Designing a nanobody against the bacterial ribosomal protein bL21

An arginine stands out on the face of bL21 studied here. It sits on a β-strand, carries a positive charge, and has a phenylalanine and a valine close enough for a binder to touch all three at once. Two lysines add to the positive character of the site, while a leucine, a methionine and a proline offer greasy surface. A good binder has to satisfy both kinds of chemistry.

The target is large ribosomal subunit protein bL21 from bacteria, a component of the ribosome's large subunit. Its sequence is: MFAVIKTGGKQYRVAPDEVVTVGKIEAEAGQSVTLPVLMLGGDNPKAGAPLVDGASVTVEVVKHTRGDKVIAFKKRRRQNSRRKIGHRQDFTVVRVTSITGA

The binder is a nanobody, a single antibody domain that grips mainly through three loops, CDR1, CDR2 and CDR3. The starting design is: QVQLVESGGGLVQAGGSLRLSCAASGFTGPPDAMYWYRQAPGKEREWVAAIFPEDGGTEYADSVKGRFTISRDNAKNTVYLQMNSLKPEDTAVYYCYVFDDRDYWGQGTQVTVSA

Structure prediction before any mutation:
Amino acid sequence: MFAVIKTGGKQYRVAPDEVVTVGKIEAEAGQSVTLPVLMLGGDNPKAGAPLVDGASVTVEVVKHTRGDKVIAFKKRRRQNSRRKIGHRQDFTVVRVTSITGA
Amino acid sequence: QVQLVESGGGLVQAGGSLRLSCAASGFTGPPDAMYWYRQAPGKEREWVAAIFPEDGGTEYADSVKGRFTISRDNAKNTVYLQMNSLKPEDTAVYYCYVFDDRDYWGQGTQVTVSA
Repeated sequence: MFAVIKTGGKQYRVAPDEVVTVGKIEAEAGQSVTLPVLMLGGDNPKAGAPLVDGASVTVEVVKHTRGDKVIAFKKRRRQNSRRKIGHRQDFTVVRVTSITGA
Repeated sequence: QVQLVESGGGLVQAGGSLRLSCAASGFTGPPDAMYWYRQAPGKEREWVAAIFPEDGGTEYADSVKGRFTISRDNAKNTVYLQMNSLKPEDTAVYYCYVFDDRDYWGQGTQVTVSA
């Protein structure tokens, strides 16, 4: 069984008890959040138009992380190149606690 | 941004076959799942099939299992729907759908199955 959830402008294929890194969610570690479902997979698969009414995925926030990268190669460059220092992105690590079908 | 263009619809007799195509462009990251939907006159849009990029997995609505096959050509970023053993009940406008930052729908392609 799996669900496809929609959060942070992306979709994620998730299974029960799976730990997944997603775009930032406005919730504290330990809190549970309910996310909308595009599709339920398994024995009786279905997708919505585009969301599956009555379906939801509950996740527990494990932690927040950043995609901030300290790039040692930047210290070694002698020339000022066009900047490729990435935009800092915040992520949230969540654990799938339940998948509720419609 | 993602753009979806469907083609391959037409008029066909019951028992016949058609192959729909959905050309996708504008992906900026790993390919996502892509979906076929259809909408018959006077009815709500319904899901038909899905294909997942990571393992090539597919899922089908019960009404089309065994008759329709979804496939993907990653080199062309094109998704196909092979429709065999067509029935008049399959008459609908067929839409390609993907979610990548927002919902993207194609323009639709008409499939008409005559008795």

Residues are numbered sequentially along each chain. The structures and the binding outcomes were all computed; none has been measured.

In the starting model, the arginine is the target's Arg13. The binder's Asp55 formed a salt bridge with it, and Phe52 lay against Arg13, Phe2 and Val4. In CDR3, Asp100 and Asp103 paired with the target's Lys10 and Lys6, Phe99 covered the stretch from Lys6 to Gln11, and Tyr97 rested on Pro50. Tyr35, in CDR1, hydrogen-bonded to Gln11. Each variant below is compared with the current lead, which at first is this starting design.

Variant 1. Computationally, the binder carrying E59H (CDR2) and F99T (CDR3) bound comparably to the current lead, which stayed in place. Glu59 had touched the target's Phe2 and Met39; His59 kept both and added Pro45. Phe99 had spread over Lys6, Gly9, Lys10 and Gln11. The smaller Thr99 kept Gln11, including a hydrogen bond from its own backbone, and gained one to Lys6. These gains may have offset the lost aromatic surface, though the pair was not separated.

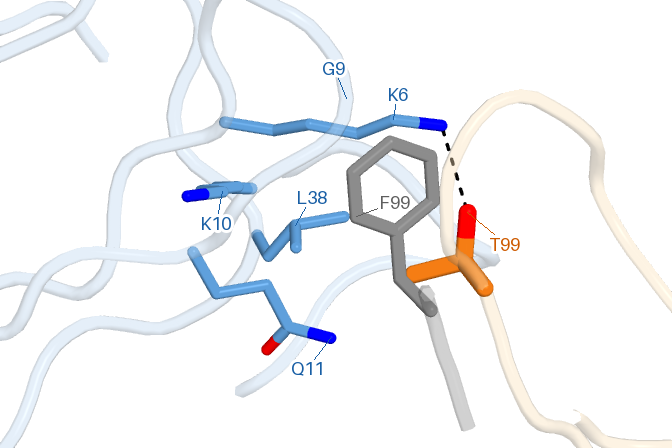
F99T in close-up, with the old side chain in gray, the new one in orange and the target's Lys6, Gly9, Lys10, Gln11 and Leu38 in blue. Here and below, any dashes link polar atoms that lie close in one sampled model; the text goes by what most predictions agree on, which may be fewer bonds.

Variant 2. The Y97F substitution in CDR3 was predicted to reduce affinity for the target, so the lead did not change. Tyr97 had rested against the target's Pro50. The model gave no reliable placement for the variant, so its new contacts cannot be read. Phenylalanine keeps the aromatic ring and loses only the hydroxyl, which suggests that the polar group matters here, although the lead's contacts showed no hydrogen bond from it.

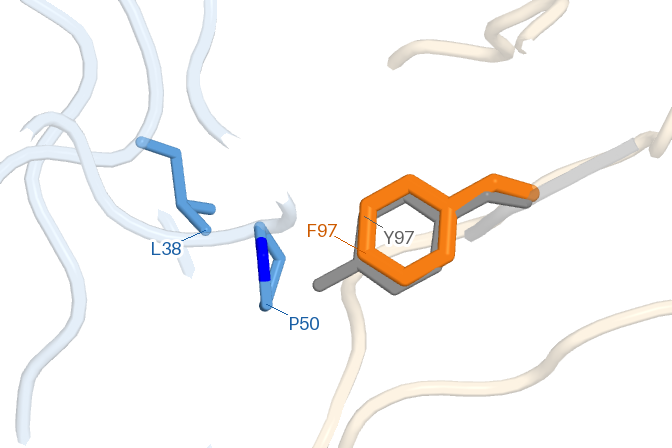
Y97F laid onto the earlier design's pose, near the target's Leu38 and Pro50.

Variant 3. Carrying A33I and Y35W, both in CDR1, the binder was predicted to bind better than the current lead, and it became the new lead. Ala33 had made only slight contact with the target's Gln11; Ile33 reached Val4 and Gln11 and formed a backbone hydrogen bond to Gln11. Tyr35 had only its hydrogen bond to Gln11. Trp35 kept that bond and also covered Val4, Leu38 and Met39. The likely reason is the added nonpolar surface against nonpolar target residues, but the two mutations came together and cannot be credited separately.

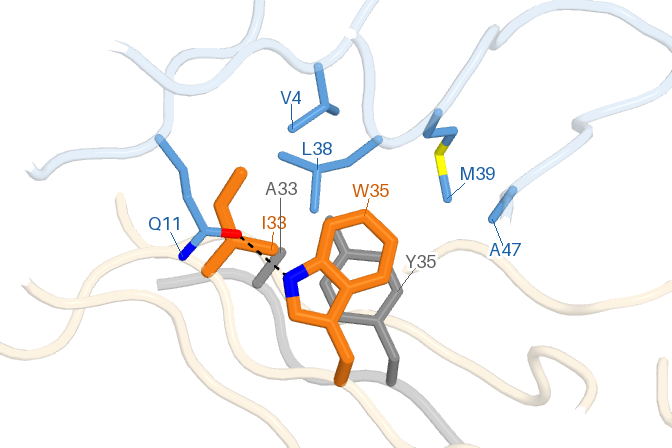
Y35W and A33I beside the target's Val4, Gln11, Leu38, Met39 and Ala47.

Variant 4. Computationally, the binder carrying E54H in CDR2 bound comparably to the current lead, which was kept. Neither Glu54 nor His54 held a steady contact with the target in these models. The one recorded loss lay elsewhere, where the binder's Asp32 no longer lay against Gln11. A side chain that isn't engaged can often be exchanged at little cost, and that fits this result.

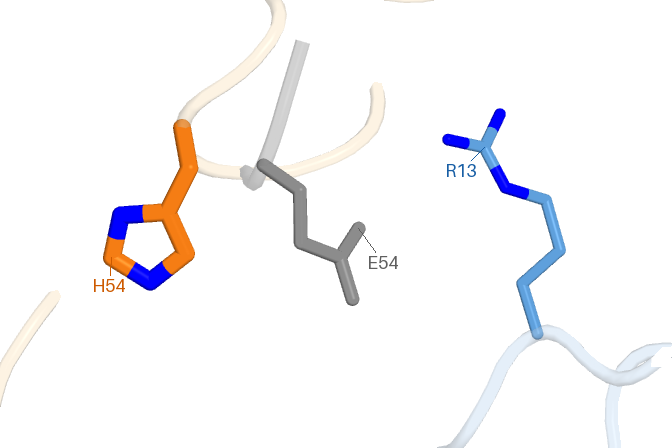
E54H in close-up, with the target's Arg13.

Variant 5. The P30I and D103S substitutions, in CDR1 and CDR3, were together predicted to reduce affinity for the target, and the lead stayed as it was. Residue 30 had no steady contact before or after. Asp103 had held a salt bridge with the target's Lys6, whereas Ser103 made only slight contact with Pro50. Trp35 also lost Val4, and Tyr97 lost Leu38. Giving up a negative charge beside a lysine is a plausible cause, but P30I was not tested apart from it.

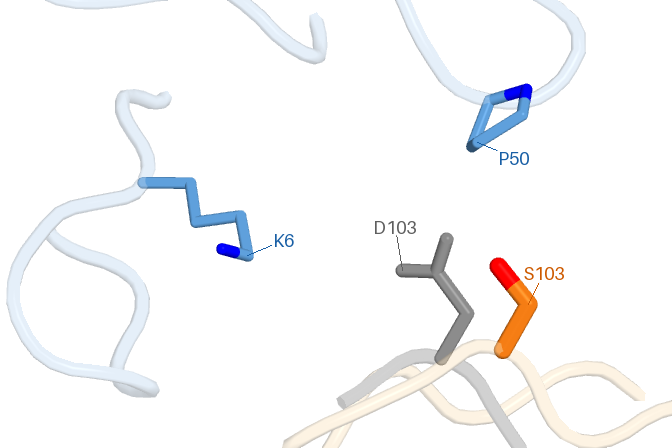
D103S in close-up, with the target's Lys6 and Pro50.

Variant 6. Carrying D100Q in CDR3, the binder was predicted to bind like the current lead, which was not replaced. In the starting design Asp100 had paired with the target's Lys10, but in this lead it only grazed Gly9 and Lys10. Gln100 grazed Gly9 alone. With no salt bridge left to lose, removing the charge probably cost little.

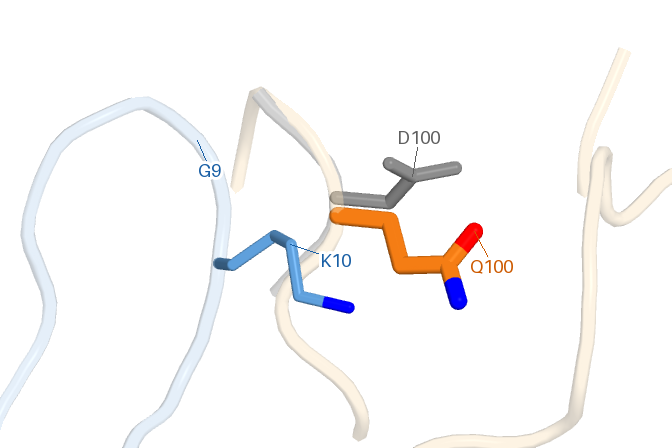
D100Q in close-up, with the target's Gly9 and Lys10.

Variant 7. Computationally, the binder carrying F52P (CDR2) and Y97F (CDR3) bound far less favorably than the current lead, which stayed. Phe52 had covered the target's Phe2, Val4 and Arg13, and Tyr97 had touched Leu38 and Pro50. No trustworthy pose came out for the variant. Y97F had already looked unfavorable alone, on an earlier lead. Proline has no aromatic ring to cover Phe2 and Val4, so F52P may have added to the damage, but this pair can't prove it.

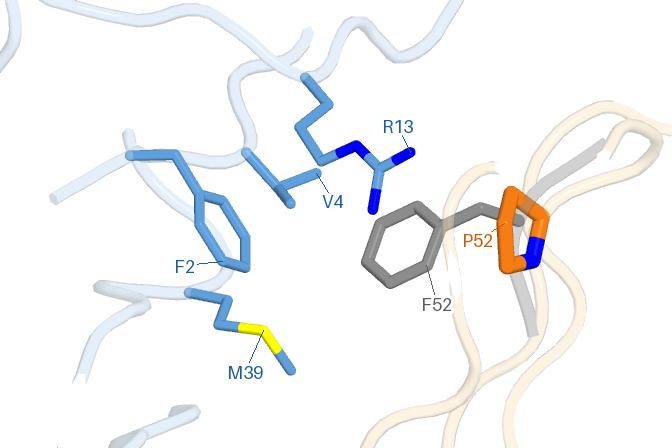
F52P laid onto the earlier design's pose, near the target's Phe2, Val4, Arg13 and Met39.

Variant 8. The I33D substitution in CDR1 was predicted to reduce affinity for the target by a large margin, leaving the lead unchanged. Ile33 had lain against the target's Val4 and Gln11, with a backbone hydrogen bond to Gln11. The variant's pose was too uncertain to read. The likely problem is a charged side chain placed where a nonpolar one had met a valine.

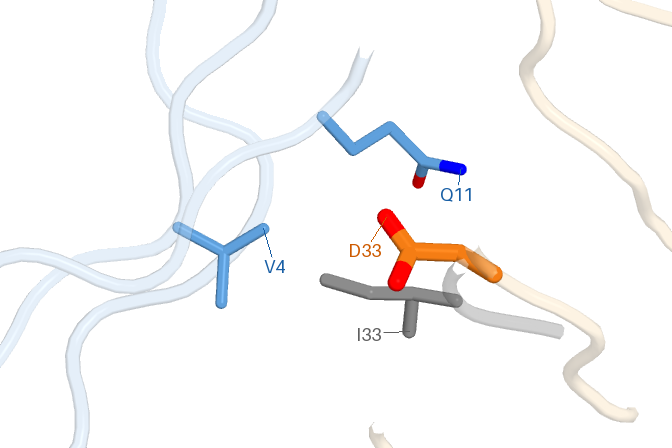
I33D laid onto the earlier design's pose, near the target's Val4 and Gln11.

Variant 9. Carrying D32R in CDR1, the binder was predicted to bind better than the current lead, and it took over as the new lead. Asp32 had touched the target's Gln11 and hydrogen-bonded to its backbone; Arg32 had no steady contact at all. Meanwhile Trp35 came to rest on Gln11, and Tyr97 gained a hydrogen bond to it. Those neighboring gains may explain the improvement. Charge does not, since an added arginine would not be expected to help against so basic a site.

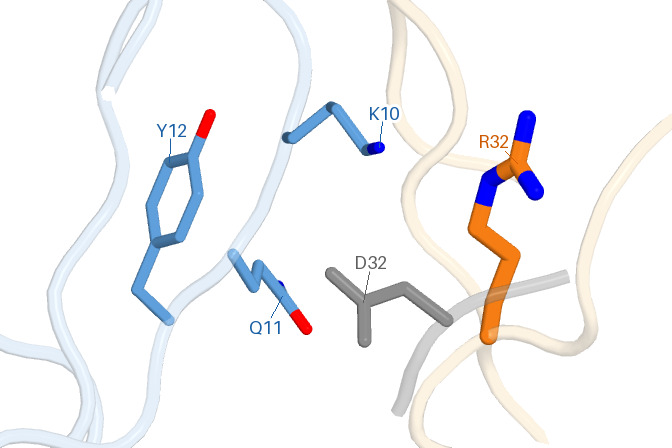
D32R in close-up, with the target's Lys10, Gln11 and Tyr12.

Variant 10. Computationally, the binder carrying Y97S, F99L and D100T, all in CDR3, bound far less favorably than the current lead, which was retained. Tyr97 had hydrogen-bonded to the target's Gln11 and covered Leu38 and Pro50. Phe99 had lain across Lys6, Gly9, Lys10 and Gln11, while Asp100 only grazed Gly9. The variant yielded no dependable pose. Losing two aromatic side chains at once is a reasonable suspect, though the three mutations can't be told apart.

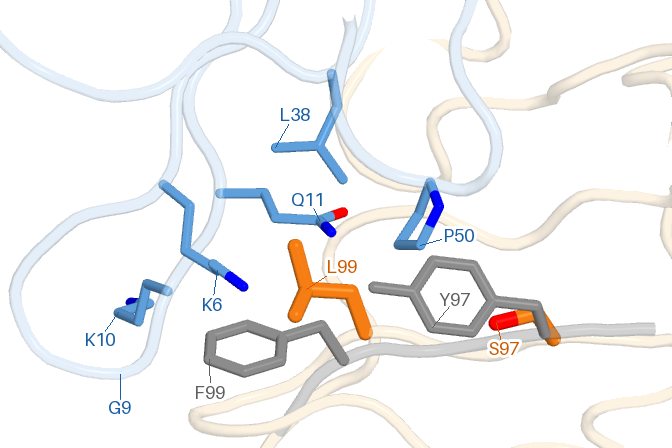
F99L and Y97S laid onto the earlier design's pose, near the target's Lys6, Gly9, Lys10, Gln11, Leu38 and Pro50.

Variant 11. The D55Q and D103Y substitutions, in CDR2 and CDR3, were together predicted to reduce affinity for the target severely, so the lead held. Asp55 had a salt bridge with the target's Arg13, while Asp103 made only light contact with Lys6 in this lead. The new contacts could not be read with confidence. Glutamine is polar but uncharged and cannot replace a salt bridge, which may be part of the reason; the share due to D103Y is unknown.

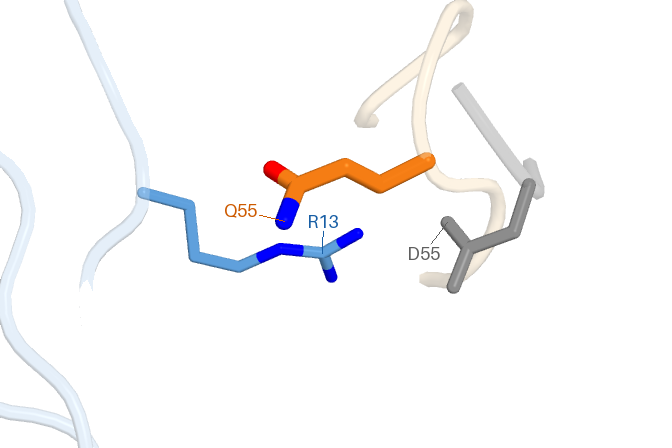
D55Q laid onto the earlier design's pose, near the target's Arg13.

Variant 12. Carrying A50W and D55R, both in CDR2, the binder was predicted to bind far worse than the current lead, which remained. Ala50 had made slight contact with the target's Met39, and Asp55 again held Arg13 by a salt bridge. The model did not settle on a credible pose. D55R sets positive charge against positive charge, and A50W puts a very large side chain in place of a very small one. Either could be to blame.

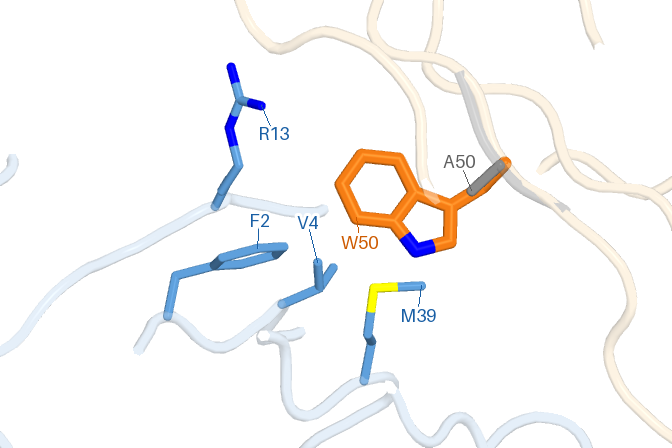
A50W laid onto the earlier design's pose, near the target's Phe2, Val4, Arg13 and Met39.

Variant 13. Computationally, the binder carrying P30G (CDR1), D100Q and D101L (both CDR3) bound favorably compared with the current lead, and it became the new lead. The contacts hardly moved. Residue 30 had no steady contact either way, and residue 100 still only grazed the target's Gly9. Leu101 kept the backbone-to-backbone hydrogen bond with Gly9 that Asp101 had made. D100Q had been neutral alone on an earlier lead, but nothing here shows which mutation helped, and the contacts don't explain the gain.

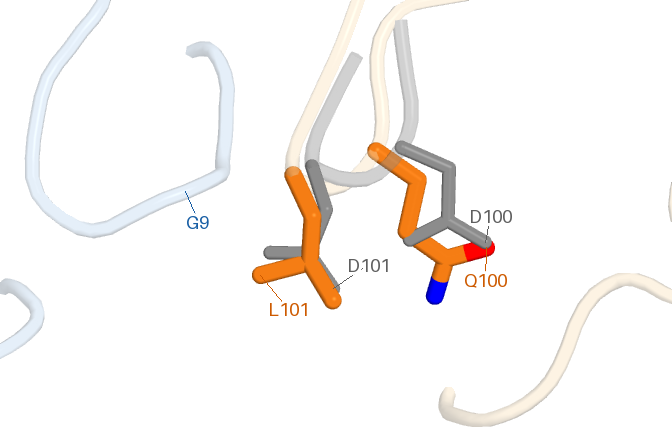
D101L and D100Q in close-up, with the target's Gly9.

Variant 14. The I33T and Y97L substitutions, in CDR1 and CDR3, were together predicted to reduce affinity for the target by a wide margin, and the lead was kept. Ile33 had lain against the target's Gln11. Tyr97 had hydrogen-bonded to Gln11 and covered Leu38 and Pro50. The variant's contacts were too uncertain to read. Leucine is nonpolar but has neither the ring nor the hydroxyl of tyrosine, and threonine is more polar than isoleucine, so both changes are plausible contributors.

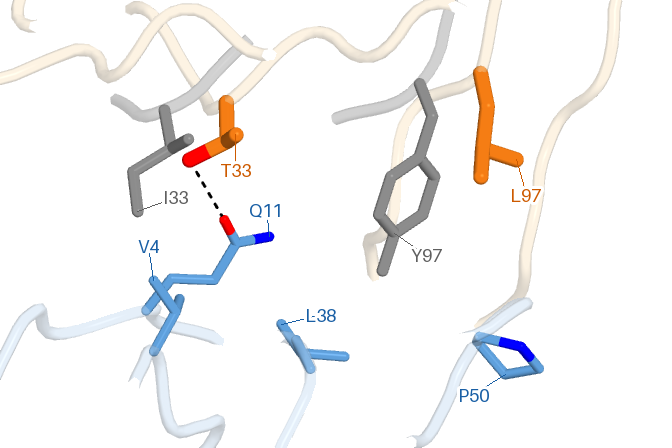
Y97L and I33T in close-up, with the target's Val4, Gln11, Leu38 and Pro50.

Variant 15. Carrying P31I (CDR1), E54I and G57D (both CDR2), the binder was predicted to bind worse than the current lead, which did not change. Residue 31 had no steady contact before or after. Glu54, which in this lead had a salt bridge with the target's Arg13, gave way to an isoleucine with no steady contact. Asp57 made a new salt bridge with Arg13, and Arg32 picked up contacts with Lys10, Gln11 and Tyr12, but Phe52 lost Phe2. The new salt bridge evidently did not make up for the rest, and the contacts don't single out a cause.

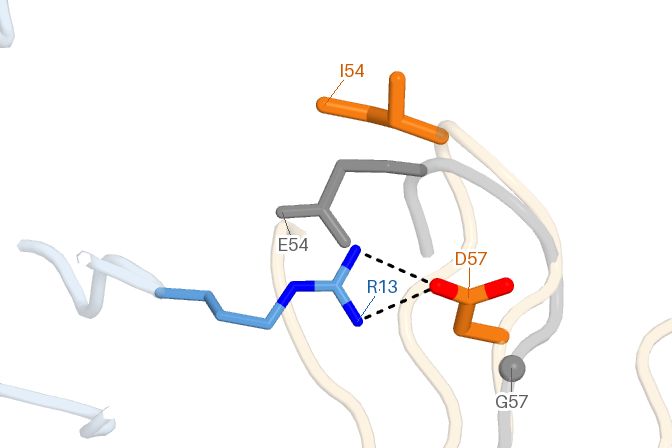
G57D and E54I in close-up, with the target's Arg13.

Variant 16. Computationally, the binder carrying G57D (CDR2), Y97F and F99T (both CDR3) bound unfavorably compared with the current lead, which stayed in place. Asp57 gained a salt bridge with the target's Arg13. Phe97 kept Pro50 but lost Leu38 and the hydrogen bond to Gln11, while Thr99 kept Gln11 and gave up Gly9 and Lys10. Trp35 lost its contacts with Val4 and Gln11. The missing tyrosine hydroxyl probably contributed, in keeping with the earlier result for Y97F alone, but the three mutations were not separated.

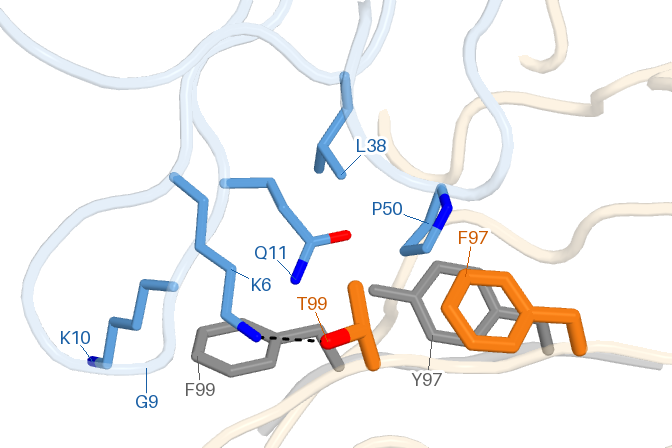
F99T and Y97F in close-up, with the target's Lys6, Gly9, Lys10, Gln11, Leu38 and Pro50.

The best design overall was variant 13, predicted to bind far better than the starting design. It carries P30G, D32R, A33I, Y35W, D100Q and D101L, and its modelled interface is held with moderate confidence. Its sequence is: QVQLVESGGGLVQAGGSLRLSCAASGFTGGPRIMWWYRQAPGKEREWVAAIFPEDGGTEYADSVKGRFTISRDNAKNTVYLQMNSLKPEDTAVYYCYVFQLRDYWGQGTQVTVSA

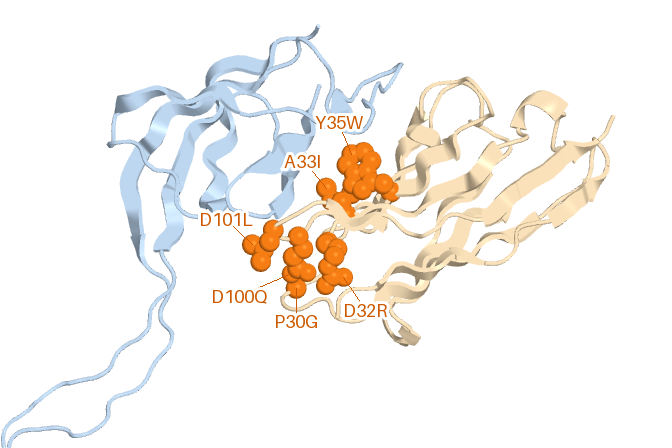
The whole final complex, with the target in pale blue, the binder in pale orange and the side chains that differ from the start as orange spheres.

What does this target want from a binder? The predictions favor nonpolar and aromatic side chains at the center, framed by negative charge. In CDR1, position 33 favors isoleucine: aspartate alone was predicted to be very damaging, and threonine also fared badly, though alongside Y97L. Tryptophan at 35 suits the patch of Val4, Leu38 and Met39 while still bonding to Gln11, but it arrived together with A33I. Arginine at 32 helped by itself, for reasons the contacts only partly show.

In CDR3, position 97 favors tyrosine, whose ring meets Leu38 and Pro50 and whose hydrogen bond reaches Gln11. Even the close substitute phenylalanine was predicted to weaken binding when tested alone. Phenylalanine at 99 covers the Lys6 to Gln11 stretch; threonine there was tolerated once, beside E59H, but not in a later combination. Position 100 accepted glutamine without penalty, and leucine at 101 kept its backbone bond to Gly9.

The basic residues call for acids: Asp55, and in the final design Glu54, for Arg13, and Asp103 for Lys6. Every variant that replaced Asp55 or Asp103 was predicted to do worse, always with other mutations present. Glu54 was replaceable when it had no steady contact, so its value seems to depend on the surrounding design. An extra aspartate at 57 reached Arg13 twice without a predicted net gain, again in company. Phe52 looks worth keeping for Phe2, Val4 and Arg13, though proline was its only tested replacement, and never alone.

The changes to avoid, on these predictions, are a charge at 33, the loss of tyrosine at 97 and, more tentatively, a positive charge at 55 or a bulky side chain at 50.